Let's begin with an arginine. It sits on a helix in the core-binding domain of the tyrosine recombinase XerD from Caulobacter vibrioides, and both chains of our starting antibody fragment close around it.

Here is the target: SQGEAWADAFLEMMAVERAAARNTLTAYGKDLEDARGFLSRSGHDLHDADAETIEAYFQDLGARGLSPATAARRRSAVRQFYRFVL

And here is the starting Fv: VH: QVQLVESGGGVVRPGRSLRLSCAASGFTFSGYIMNWVRQAPGKGLEWVAYISTSGSTKYYRDSVKGRFTISRDDSKNTLYLQMNSLRTEDTAVYYCAREEVERLPGYSWAQYLDVWGLGTTVTVSS VL: DIVMTQSPLSLSVTPGEPASISCRSSQSLQLSNGYNVLDWYLQKPGHSPQLLIYLASNRFSGVPDRFSGSGSGTEYTLKISRVEAEDVGVYYCMQDLEPPYTFGQGTKLEIK

Computed backbone of the complex, before any changes:
């Protein structure tokens, strides 16, 4: 899908242009997969979610009982993703 | 045909400098992370440094940090290693190596050194 | 630094017989997604190294199927099911989980 293609492009940039550590790539991949799972429940993916929907995802992270560090990292990964693709 | 050819090796006294070059051909050089790996006479392989495709990330083994600088010139398809303050323990054959990055299922990535150069010999002796 | 320890350091094998080389890491090379970041290289006499196996068990393109890799965590094995004359050289395991990337000491394979 187009959302998957955008995620692939971001992670490829991280892998080769930034030479990110293997654990960082794995964590960001899981973070983006989590976001895609949330977005799919409202019929969206990374490429067609609007700001309101992304904010709803960030609120969902806060509601799920994740550690504050994990929630913060997932928000950061999604923000960095959109900064790259847009 | 994919190829890497190193040059610039030689015999120098301790404290001197050398610049190694690695000429790439047969592939899109700018798309690859590049590495230097060395091998002292009769010894095993020792990783030295790598540089990301953008040049924004460089990493060095501790024993060369501050003395060696890895760089790339994508317009010339060439990787460089500037070696300052050379020591006898830097004596080795120096290889450049291409790091392939392969997409795997589940947003996973394989990274490995799939193409190696022919090597260039650096001898540091009094 | 992650220390990679190979055994044996030297191996003499009769042609057609199997060979097995072990590699141990000072810490786990396993990613959270299950992949083991351990590669095997062969350096034939007078040549530069060549990749054999990546991610512990994946044969690189063109590598004969008599070569296989296995293991996880801190323990890895390279096996050659039937050694041939062209397999002579020094075998290295390598981790590229985190810099500085590190190699084992090498295992010299010779034909008896």

Every structure and outcome here comes from prediction, and nothing is measured. Numbering runs sequentially along each chain. Binder residues carry VH or VL, and unlabelled residues are the target's.

Our arginine, R22, forms a salt bridge with VL D96. Nearby, CDR-H2 follows the stretch from V16 to A19, where a helix gives way to a loop. We'll call the best design so far the incumbent.

We start with VH S52V and VH S54Q. Both serines hydrogen-bond to the E17 backbone. The modeled complex suggests that the pair leaves binding about unchanged, so the starting design stays. The valine rests against E17 and A19 and the glutamine hydrogen-bonds to E17, perhaps offsetting the lost backbone bonds.

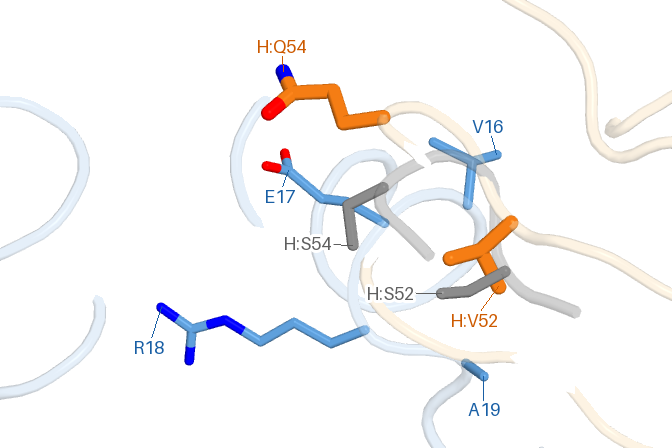
VH S52V and VH S54Q beside V16 to A19, with old side chains gray, new ones orange and target residues blue. Each close-up shows one of several predicted models, with close polar atoms joined by dashes; the text follows the consensus of the predictions, so the two can differ.

Now take VH S52D alone, replacing a serine that touches A19 as well as the E17 backbone. In this variant, predicted binding is far weaker than in the incumbent. No reliable pose emerges, but a carboxylate plausibly sits badly beside backbone carbonyls and an acidic residue.

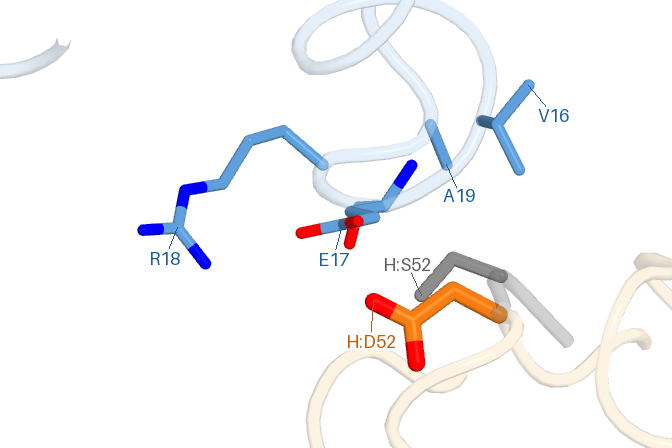
VH S52D beside target residues V16 to A19.

Next come VH I33A, VH Y107S and VL L31Y. The isoleucine touches V16 and A19, the leucine touches R22, and the tyrosine lies across L11, G29 and E33 while hydrogen-bonding to R36. The combination seems to hurt predicted binding badly. The model cannot place the binder with confidence. Lost packing is a reasonable guess, though we can't single out a replacement.

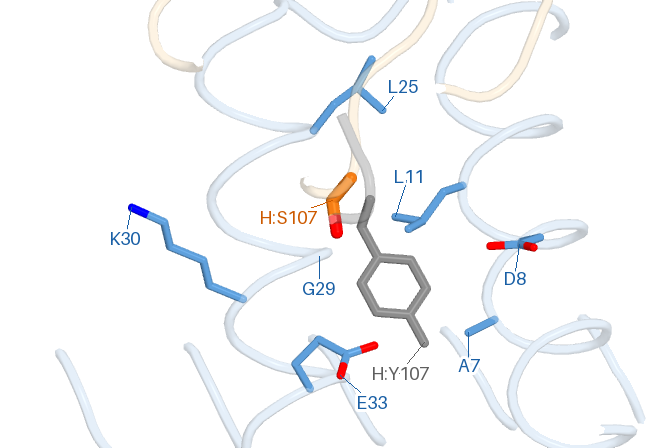
VH Y107S with target residues including L11, G29 and E33.

VH S54N replaces a serine that leans on E17 and bonds to its backbone. Note the result: predicted binding goes up, and this becomes the incumbent. The asparagine still touches E17, without the hydrogen bond, and VH S52 now touches it too. These contacts don't really explain the gain.

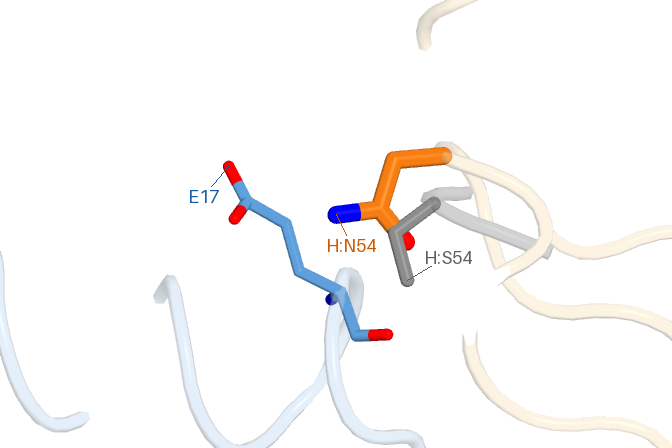
VH S54N beside target E17.

Further along CDR-H2, VH T57Y replaces a threonine that bonds to the R18 backbone and touches R18 and A19. According to the prediction, it makes the binder worse at holding the target. The tyrosine keeps only the packing against R18, and VH S56 loses its bond to the E17 backbone. The ring may be too bulky for this loop to lie close.

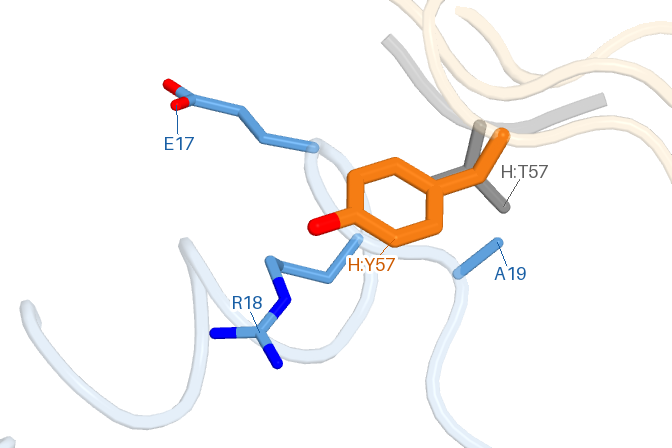
VH T57Y beside target E17, R18 and A19.

Over in CDR-H3, VH Y107F takes the hydroxyl off the tyrosine that bonds to R36. Swapped into the incumbent, it hardly alters predicted binding, and the tyrosine stays. The phenylalanine keeps L11 and E33 and also meets E4, A7 and D8, suggesting that the ring matters more than the hydrogen bond.

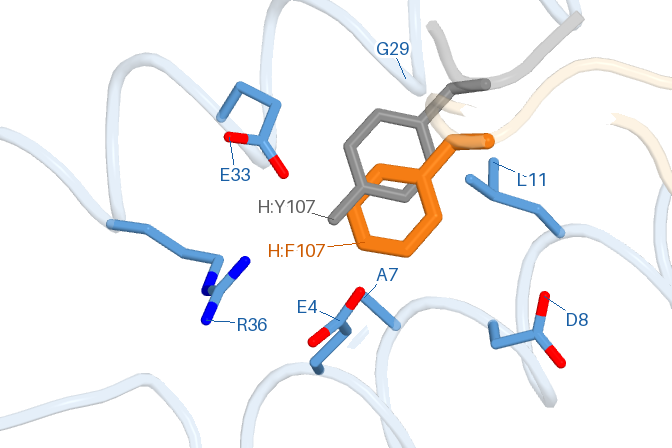
VH Y107F with target residues including L11, E33 and R36.

Now we pair VH T53S with VH R103K. The threonine nestles against V16 and bonds to its backbone, while the arginine forms a salt bridge with D8. The modeled complex suggests that the pair tightens binding, and both are carried forward. The serine preserves the V16 contacts, and the lysine keeps the bridge while also packing against D8. That closer fit may help, though the credit belongs to the pair.

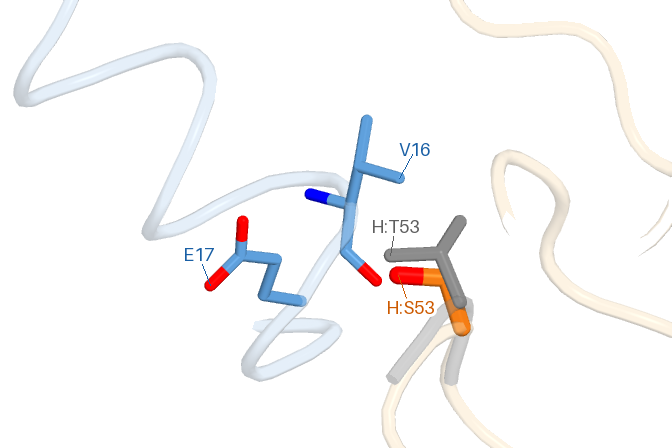
VH T53S beside target V16 and E17.

Consider VH Y50V with VH S52M. Both old residues touch A19, and the serine also meets R18 and bonds to the E17 backbone. In this variant, the computed hold is weaker than the incumbent's. The valine makes no lasting contact. The methionine lies against V16, E17 and A19, but backbone hydrogen bonds disappear here and at VH S56 and VH T57. Greasy contact apparently doesn't repay those losses.

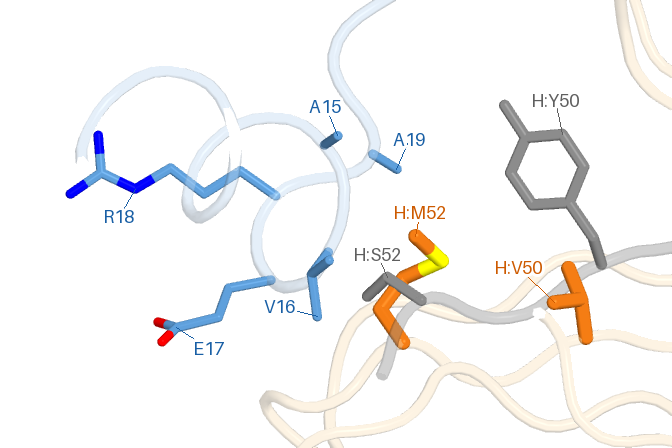
VH S52M and VH Y50V beside target residues A15 to A19.

The next variant combines VH S52F, VH N54H and VH W109K. The serine and asparagine sit at E17, while the tryptophan covers D8, L11 and E12. These replacements seem to do great harm to predicted binding. With no trustworthy pose, we can only suspect crowding in CDR-H2, the loss of the broad tryptophan ring, or both.

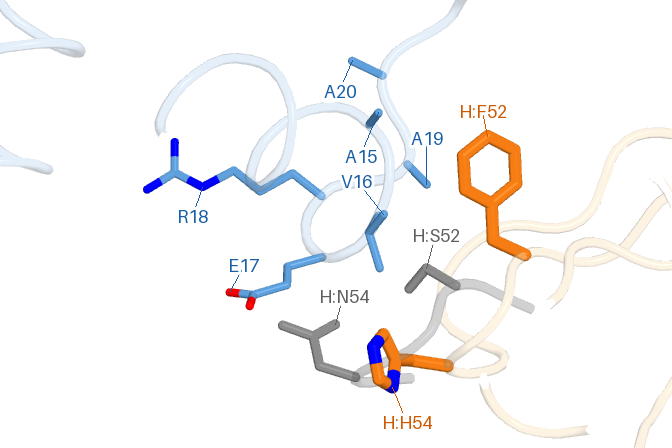
VH S52F and VH N54H beside target residues A15 to A20.

VH K103R restores the arginine, this time with VL S32D. The lysine pairs with D8, and the serine hydrogen-bonds to K30. Notice that predicted binding goes down, so neither is kept. Yet the arginine retains the D8 contacts and the aspartate gains a salt bridge to K30. The contacts leave this decline unexplained.

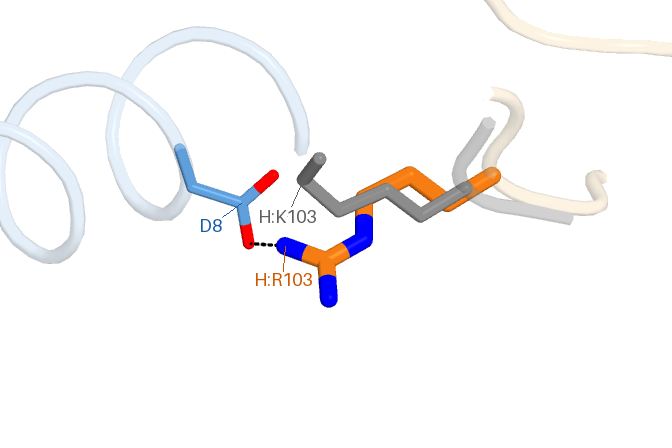
VH K103R beside target D8.

Now try VH S53W, VH Y107D and VL N33S. The serine hugs V16, the tyrosine spans a surface including D8, L11 and E33, and the asparagine touches T26. According to the prediction, this binder is far worse at holding the target, and its placement is uncertain. A tryptophan in a tight spot and an aspartate among acidic residues are both plausible causes.

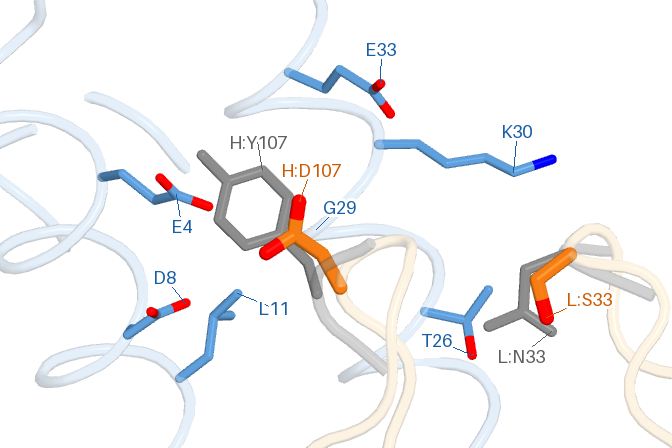
VH Y107D and VL N33S, laid onto the earlier design's pose, with target residues including D8, L11, T26 and E33.

VH N54S returns the asparagine lying against E17 to the original serine. Put into the incumbent, it leaves expected binding much the same, so the asparagine remains. The serine regains its bond to the E17 backbone. Asparagine's earlier advantage may therefore depend on the surrounding sequence.

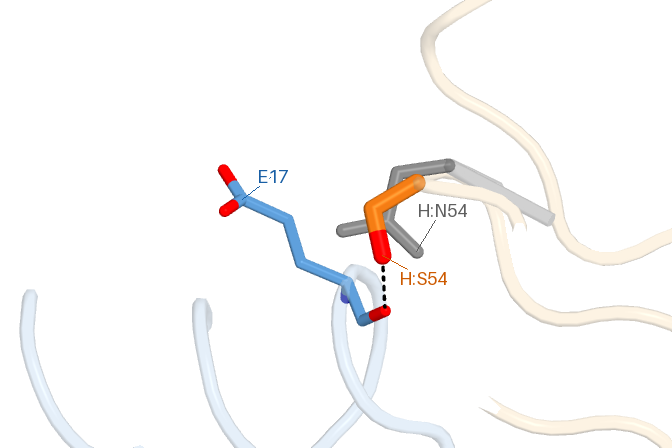
VH N54S beside target E17.

Next we have VH I33H, VH S53T and VH Y107F. The isoleucine covers V16 and A19, the serine bonds to the V16 backbone, and the tyrosine reaches from A7 to R36. The modeled complex suggests that the set loosens binding severely, leaving no dependable pose. Threonine and phenylalanine are each tolerated in earlier designs, so suspicion falls on the polar histidine at a nonpolar patch, although it is never tested alone.

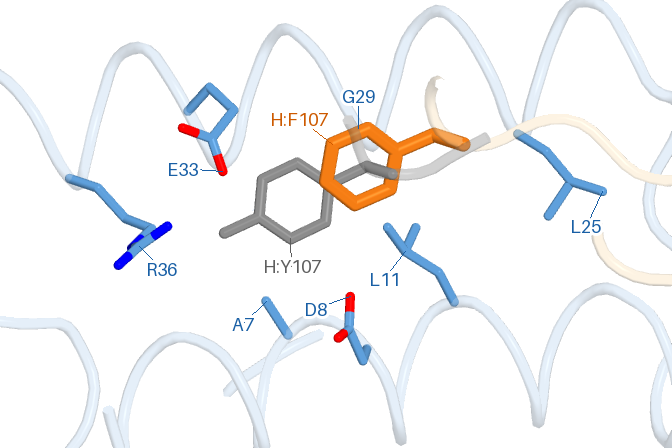
VH Y107F with target residues including A7, L11, E33 and R36.

In CDR-L3, VL L97I replaces a leucine that only grazes R22 and N23. In this variant, predicted binding is about as strong as in the incumbent, which stays. The isoleucine just brushes R22, so this position probably contributes little.

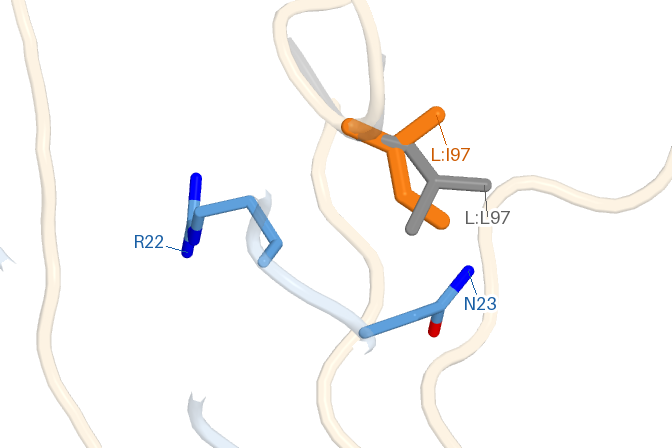
VL L97I beside target R22 and N23.

Turn to CDR-L1, with VL S32D, VL N33D and VL Y35N. The serine bonds to K30, the asparagine touches T26, and the tyrosine has no consistent partner. The trio seems to help predicted binding, and it gives us a new incumbent. VL D32 now settles against N23 and hydrogen-bonds to it, VL D33 scarcely reaches T26, and VL N35 has no steady partner either. Across the interface, VH S53 and VH N54 gain hydrogen bonds to E17. Since VL S32D also appears in a losing variant, the benefit may depend on its neighbors letting it engage N23.

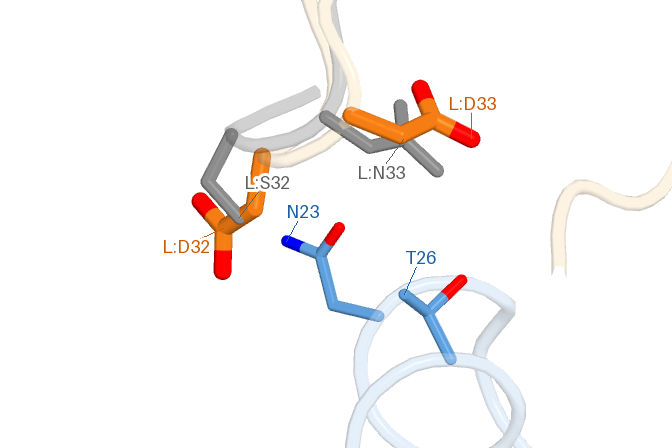
VL S32D and VL N33D beside target N23 and T26, with the old binder laid onto the new pose.

That design is the best overall, carrying VH T53S, VH S54N, VH R103K, VL S32D, VL N33D and VL Y35N. It is predicted to bind far better than the start, with moderate confidence in the modeled interface.

Here is its sequence: VH: QVQLVESGGGVVRPGRSLRLSCAASGFTFSGYIMNWVRQAPGKGLEWVAYISSNGSTKYYRDSVKGRFTISRDDSKNTLYLQMNSLRTEDTAVYYCAREEVEKLPGYSWAQYLDVWGLGTTVTVSS VL: DIVMTQSPLSLSVTPGEPASISCRSSQSLQLDDGNNVLDWYLQKPGHSPQLLIYLASNRFSGVPDRFSGSGSGTEYTLKISRVEAEDVGVYYCMQDLEPPYTFGQGTKLEIK

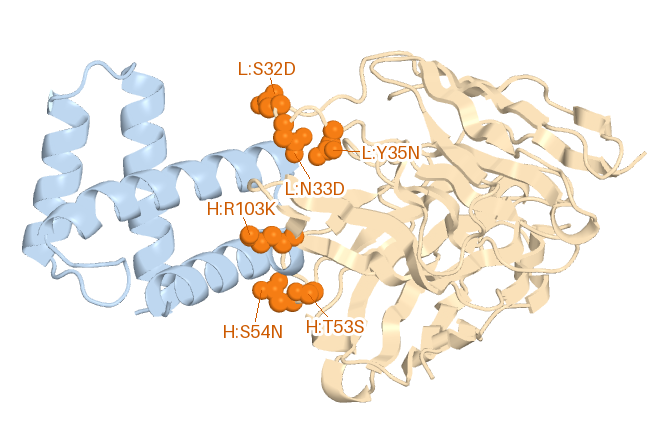
The whole final complex, with the target pale blue, the binder pale orange and side chains that differ from the start as orange spheres.

So what does this target want? Along V16 to A19, the predictions favor small polar side chains at VH 52, 53, 54, 56 and 57, most of them bonding to the target's backbone, with VH I33, VH Y50 and VH V101 supplying nonpolar cover. Against the helices, they favor aromatic rings at VH 107 and VH 109, and a positive charge at VH 103 facing D8. The best design holds R22 with the acidic VL D96, flanked by VH Q111, VL L31 and VL V37, and meets N23 with VL D32, accompanied by its neighboring replacements.

The predictions argue against an acid at VH 52 and a bulky ring at VH 57. Less directly, because those replacements come in groups, they discourage giving up VH I33 or the CDR-H3 rings, or crowding CDR-H2 with large residues. And they give us no reason to trust a new salt bridge on sight.